# Antibody design against chromatin structure-remodeling complex protein BSH

Target, BSH from Pentapetalae (possibly a single domain): MKPYPAWTSFKSPVKFRIPTAENIVPIRLDIEIDGQRYRDTFTWNPSDPDSEISMFAKRTVKDLKLPPPFVTQIAQSIQVNIVVVARNFCG

Starting antibody Fv, numbered sequentially along each chain: VH: DVKLVESGGGLVKLGGSLKLSCAASGFEFRMFGMSWVRQTPEKRLELVATIRVAGLKTYHPDTMKGRFTISRDNAKNTLYLQMSSLKSEDTALYYCARRSGDPSIQAFYWGQGTTLTVSS VL: DVVMTQTPLSLPVSLGDPASISCRSSQSLLDYFGDTLLHWYLQKPGQSPKLLIYKASNRESGVPDKFSGSGSGTDFTLKISRVEAEDQGVYFCSQGLTELHTFGGGTKLEIK

Modelled complex:
């Protein structure tokens, strides 16, 4: 399993604080596969189950008419962003 | 060239409802986040609502939740704002705005605006 | 909410003189990924706002190099090296750090 997508705009800021009242993670995606590019920004509740990530990725790919490989890349990129933010909260 | 044309504004009584539309052209609409931003008579700019590229997530200020609903139809290249329970402070010029395609920027590109006037 | 404070509210300037506009945010605009999400817009009379400077210091395509932006964290400045009649209008700063973007109150620049 790759720790990151084939290419990613993910920059690893070590310290980031999210306001406790919101408890949400900012997500910024910039994914390119075989010449097709998907760019997006949104927020994610890290308490949501992992199945929500998979469903979100599938719906995004369907709504944007993107090729199927984007499903895995979007889901993985969201999961990576959540792990990095959770680590920074605990540090 | 990028073009955003708002429509549907007008005169509405207190407590009324109105739906704004924004016709988009010159770019691949489905690939961009969109927003509604209003300019009050005092000329202040206020974000009203934001919708991401796919429409699964929307964002509204707390003061507007429950009254305003942003939506999009990617097949028609059209952005909507459904407004209800209108108040006098909702009187403003409403702009359709496209978000930057580059997530690292997150700036606005603005349409021409459509005027909503709420009267008693 | 991120509060954006602009000064001055009104900026009368002689033709050909420089101008400077200040914008301060209630919190740092450095995002999680290391980008500073402060933007400047110009709204000319009778027109919609147009992007002038993005990410504090980058000129949008087609913007003359007499416009320059600087600053970081919470304190930002827009400078115009030589004001001309077509530069008149209201300048707004804004933050793109959160999904609920907020704007400064505007600075009206006019030739005196």

All structures and binding changes described here come from computational prediction, not from laboratory measurement.

## Around CDR-H1 and CDR-H2

What happens with H:V53R/L:E99H, in heavy-chain CDR-H2 and light-chain CDR-L3?

Prediction: affinity is lower than for the starting design, which remains the parent, the best design so far. H:V53 rests against D40 and L64 (target residues carry no prefix), while L:E99 only grazes T41, F42 and T43. The candidate has no reliable modelled placement, so its contacts are unknown and the replacements cannot be judged separately.

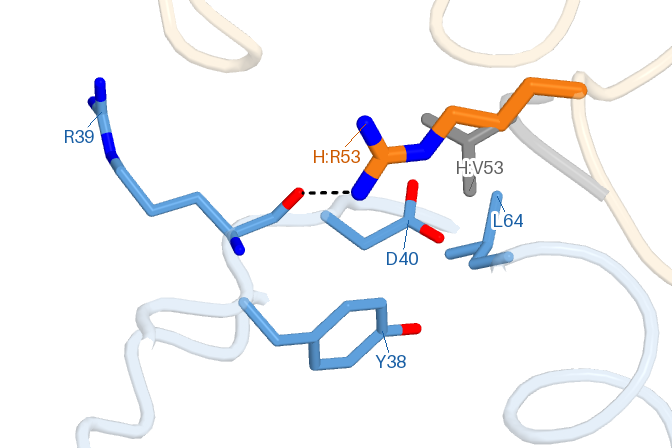
H:V53R near Y38, R39, D40 and L64, with the old side chain gray, the new one orange and target residues blue. Here and below, any dashes link polar atoms that lie close in one sampled model; the discussion ignores those that don't recur across predictions.

How does H:R30K/H:Q106L/L:F33Y/L:D35N fare, spanning CDR-H1, CDR-H3 and CDR-L1?

Prediction: it binds far worse and cannot be positioned with confidence. In the parent, H:R30 touches L64 and K65, H:Q106 touches T41, and L:F33 lies against K11 and R28. L:D35 forms salt bridges to those same basic residues. Neutral asparagine cannot keep such bridges, a possible cost, though no replacement is isolated here.

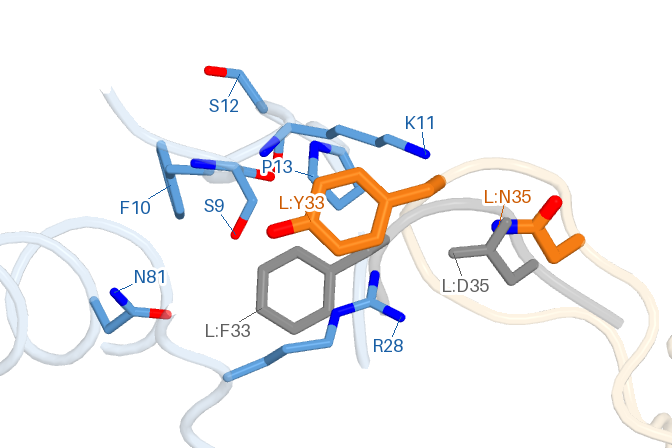
L:F33Y/L:D35N laid onto the parent's pose, near K11, P13 and R28.

What does H:Y59T do in CDR-H2?

Prediction: binding is weaker. The tyrosine leans on T43 and hydrogen-bonds to its side chain and backbone. Threonine keeps a hydroxyl but is probably too short to reach, and makes no lasting contact. H:K57 also loses F42 and F56. New contacts from H:A54 to T60 and L:E99 to T43 apparently fail to compensate.

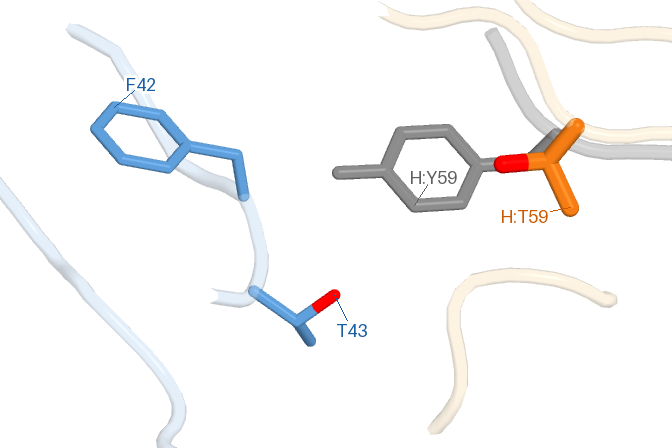
H:Y59T beside F42 and T43.

What follows from H:R30G/H:G101S/H:Q106G/L:E99T, in CDR-H1, CDR-H3 and CDR-L3?

Prediction: the candidate comes out far behind, with no dependable pose. The glycines remove side chains that met L64, K65 and T41. H:G101 hydrogen-bonds to R39 through its backbone, and serine might disturb that geometry, while L:E99 had little contact to lose. The individual effects remain unresolved.

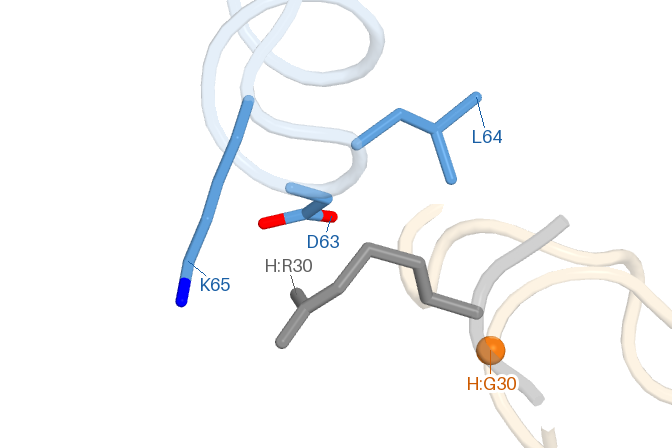
H:R30G beside D63, L64 and K65.

Does H:L56W, in CDR-H2, change binding?

Prediction: affinity is about the same, and the parent is retained. Both leucine and tryptophan lie against F56 and R59 on a target helix, which suggests room for different hydrophobic shapes. Nearby, H:R52 trades its D40 salt bridge and F42 contact for interactions with T41. H:V53 gains Y38, and H:M31 leaves L64.

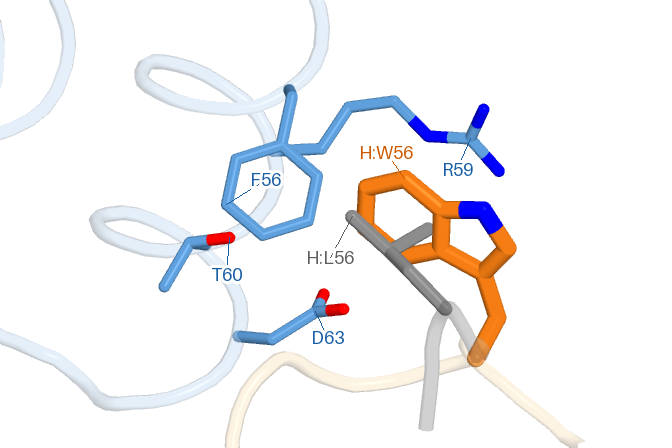
H:L56W with F56, R59, T60 and D63.

## The surfaces around R39, L64 and R28

What is the effect of H:D102E in CDR-H3?

Prediction: it underperforms in silico. Aspartate only brushes R39. The longer glutamate forms a salt bridge with it but also approaches the negatively charged D30, and repulsion may outweigh the gain. H:R52 meanwhile moves from F56 toward T41.

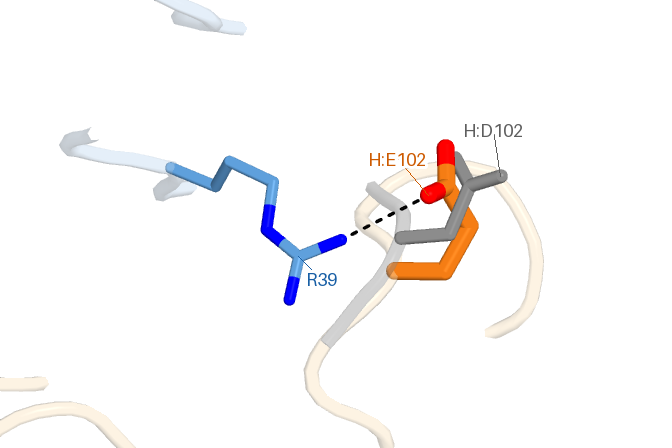
H:D102E next to R39.

How does H:R30K, in CDR-H1, fare alone?

Prediction: binding is much stronger, and this candidate becomes the parent. Arginine lay against L64 and K65, close to the positive charge of K65. Lysine is also positive, but it hydrogen-bonds to the L64 backbone without that close approach, which may explain the benefit. H:P103 gains a backbone hydrogen bond to R28, while H:M31 loses L64. The earlier combination containing H:R30K therefore masked a useful replacement.

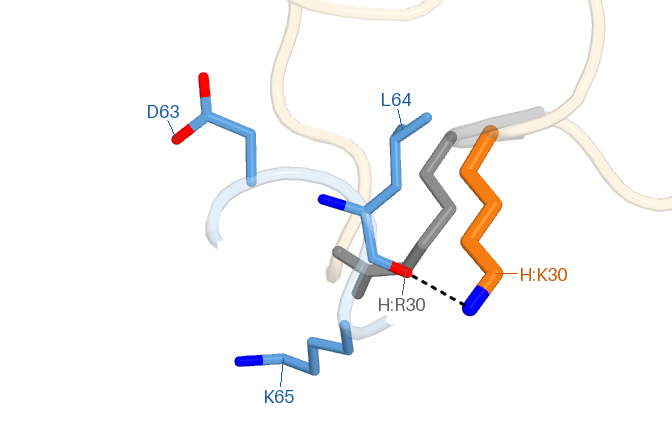
H:R30K near D63, L64 and K65.

What does L:F33I do in CDR-L1?

Prediction: affinity is essentially unchanged, so the parent stays. Phenylalanine touches F10 and R28 in this parent. Isoleucine keeps R28 and meets P3 and Y4 instead of F10, while L:Y32 gains a hydrogen bond to the R28 backbone. An aromatic ring seems dispensable here.

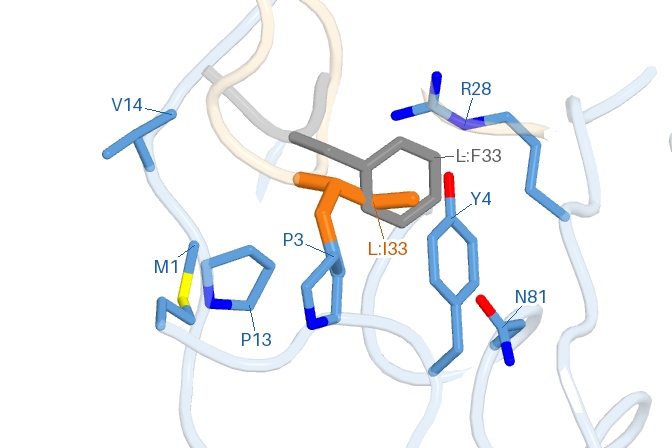
L:F33I with P3, Y4, P13 and R28.

What happens when CDR-H3 carries H:D102I?

Prediction: affinity is far lower. Either residue scarcely reaches R39, so direct contacts explain little. Neighbouring H:P103 loses its hydrogen bond to R28, although other loops gain contacts with L64, T60 and P26. Since glutamate also did worse, the short aspartate may help maintain the loop's shape.

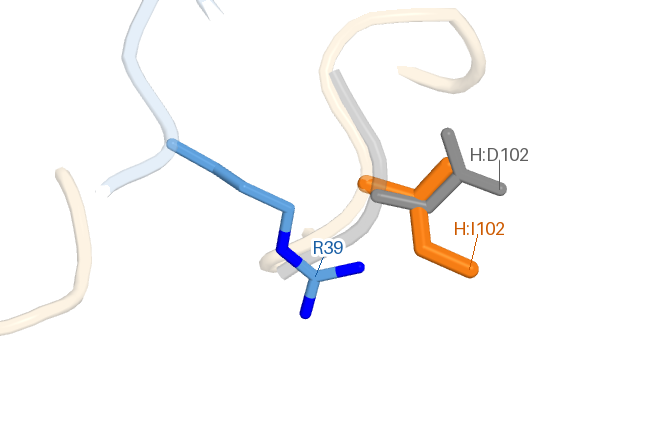
H:D102I next to R39.

How does L:D31L, in CDR-L1, compare with the parent?

Prediction: it binds much worse, and its placement is uncertain. Aspartate forms a salt bridge with R28, which leucine cannot make. Because this replacement stands alone, it is good evidence that the charge pair helps anchor the light chain.

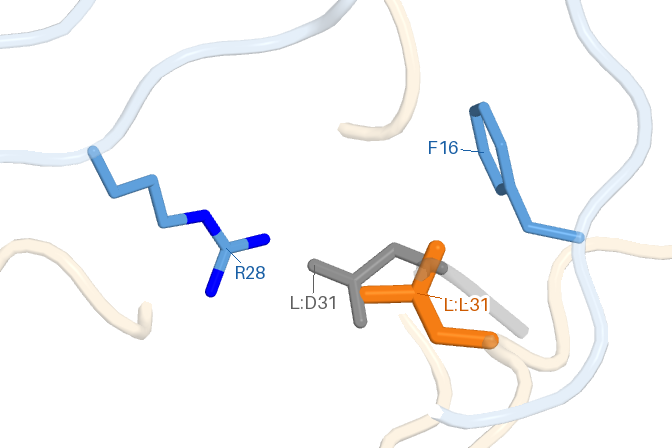
L:D31L laid onto the parent's pose, near F16 and R28.

What results from H:K30R/H:Y59F/H:P103L/L:L30Y, across all the heavy-chain CDRs and CDR-L1?

Prediction: the candidate falls far behind, without a trustworthy pose. It reverses the favorable lysine replacement and removes the H:Y59 hydroxyl, which hydrogen-bonds to T43. It also alters H:P103, nestled against R28, R39 and T41, and L:L30, which just skims V14. The reversal probably contributes, but each replacement's share is unknown.

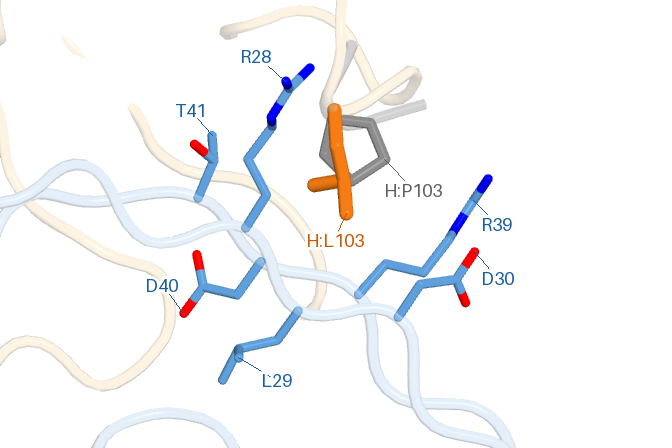
H:P103L among R28, D30, R39 and T41.

Does H:S104E, in CDR-H3, make a difference?

Prediction: binding is weaker. Serine makes only glancing contact with R28, whereas glutamate forms a salt bridge with K11. The contacts do not explain the decline. As with H:D102E, an added charge pair does not guarantee higher predicted affinity.

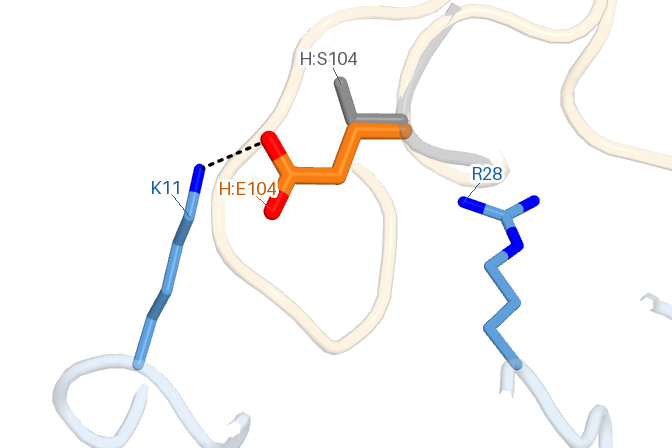
H:S104E with K11 and R28.

## The strand around D40 and its neighbours

What does H:V53R do by itself in CDR-H2?

Prediction: it underperforms by a wide margin in silico, with no reliable placement. Valine sits against D40 and L64. Arginine might seem a natural partner for D40, but a long, charged side chain probably fits poorly beside L64. This replacement could also account for the first candidate's decline.

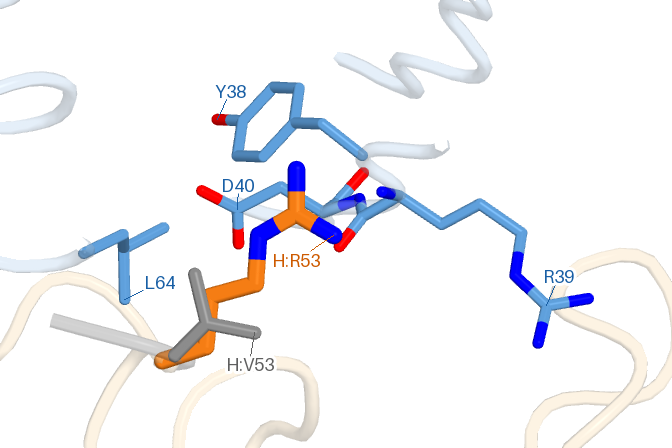
H:V53R laid onto the parent's pose, near Y38, R39, D40 and L64.

How does H:A54S/H:K57R/H:P103G/L:Y32S fare, in CDR-H2, CDR-H3 and CDR-L1?

Prediction: affinity is much lower. H:S54 touches T60 instead of D63 and L64. H:R57 keeps W44 but loses F42, F56 and the hydrogen bond to the T43 backbone. H:G103 gives up proline's close fit and its hydrogen bond to R28. L:S32 hydrogen-bonds to N88 through its backbone but abandons the tyrosine's contacts with F10, F16, V84 and V85. Widespread loss of packing is a plausible cause, with no one replacement singled out.

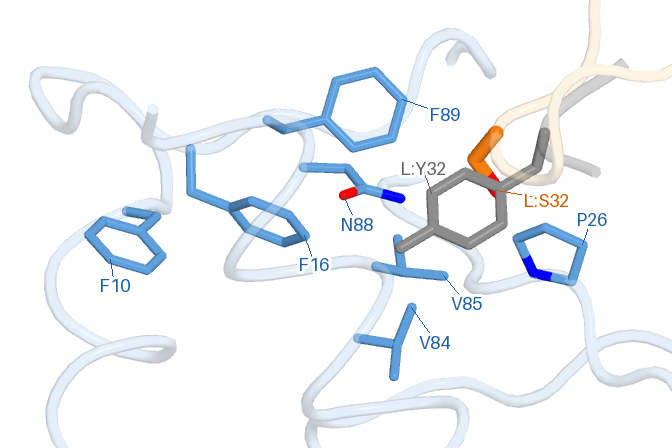
L:Y32S with F10, F16, V84, V85 and N88.

What is the outcome of H:R52S/L:E99L, in CDR-H2 and CDR-L3?

Prediction: the candidate binds better and becomes the parent. H:R52 had a salt bridge with D40, a hydrogen bond to T60 and contact with F56, whereas serine only brushes D40 and T41. Leucine settles against T41 and F42, which L:E99 hardly reached. The H:V53 backbone now hydrogen-bonds to D40 and H:Q106 to T41, although H:K57 loses its bond to T43. A smaller residue and a more hydrophobic one may together let the loops sit closer to this strand, but neither is tested alone.

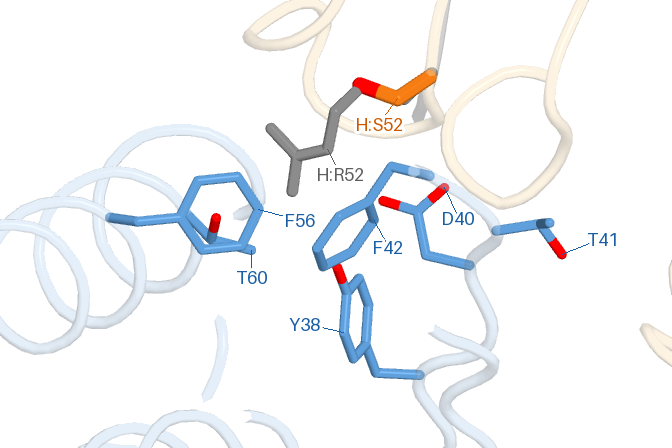
H:R52S with D40, T41, F42, F56 and T60.

What does H:V53L/H:P103V/L:F33Y/L:L100G do, across CDR-H2, CDR-H3, CDR-L1 and CDR-L3?

Prediction: it comes out ahead and is carried forward. H:L53 keeps valine's contacts with Y38, D40 and L64 and adds R39. H:V103 preserves the backbone bond to R28 and the packing against R28 and R39, and adds D40. L:Y33 leaves R28 and only grazes A6, while neither L:L100 nor L:G100 engages the target consistently. Elsewhere, H:K30, H:S52 and H:Q106 gain packing, but H:Y59 loses its hydrogen bonds to T43 and L:Y32 its bond to N88. Fuller coverage of the strand may explain the improvement, though the credit belongs to the set.

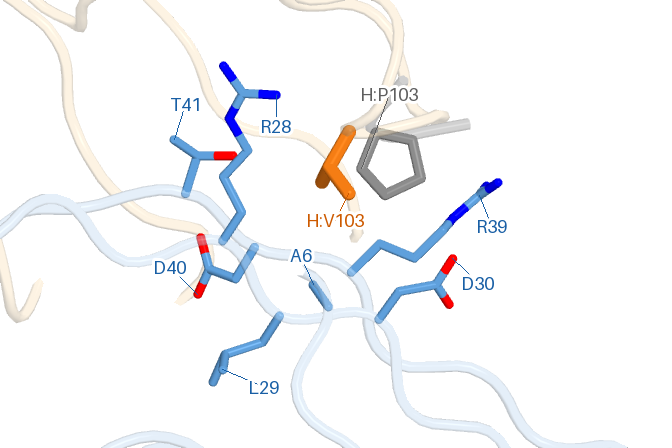
H:P103V among R28, R39, D40 and T41.

## What BSH wants from a binder

The best design carries H:R30K/H:R52S/H:V53L/H:P103V/L:F33Y/L:E99L/L:L100G. It has a confidently modelled interface and is predicted to bind far better than the start.

Its sequence: VH: DVKLVESGGGLVKLGGSLKLSCAASGFEFKMFGMSWVRQTPEKRLELVATISLAGLKTYHPDTMKGRFTISRDNAKNTLYLQMSSLKSEDTALYYCARRSGDVSIQAFYWGQGTTLTVSS VL: DVVMTQTPLSLPVSLGDPASISCRSSQSLLDYYGDTLLHWYLQKPGQSPKLLIYKASNRESGVPDKFSGSGSGTDFTLKISRVEAEDQGVYFCSQGLTLGHTFGGGTKLEIK

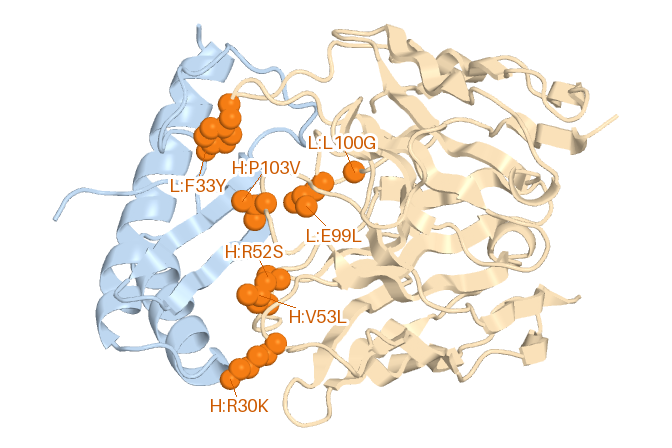
The final complex, with the target pale blue, the binder pale orange and side chains that differ from the start as orange spheres.

The predictions favor lysine at H:30, hydrogen-bonding to the L64 backbone, and aspartate at L:31, paired with R28. Single replacements support both choices, as well as keeping H:D102 and H:S104.

Along the strand from Y38 to T43, they favor uncharged packing and backbone hydrogen bonds. H:L53, H:V103 and L:L99 supply the packing, alongside a small H:S52, although these choices are supported only in combination. The backbones of H:L53, H:G101 and H:V103 bond to D40, R39 and R28 respectively, and the polar H:Q106 bonds to T41.

The target's hydrophobic patches are met by H:L56 at F56, the long H:K57 at F42, W44 and F56, and the aromatic L:Y32 at P13, F16 and V84. H:56 tolerates tryptophan and L:33 tolerates isoleucine. Tyrosine is preferred to threonine at H:59, although its bonds to T43 are absent from the final design.

The predictions disfavor arginine at H:30 or H:53, leucine at L:31, isoleucine at H:102, and glutamate at H:102 or H:104, even where glutamate adds a salt bridge.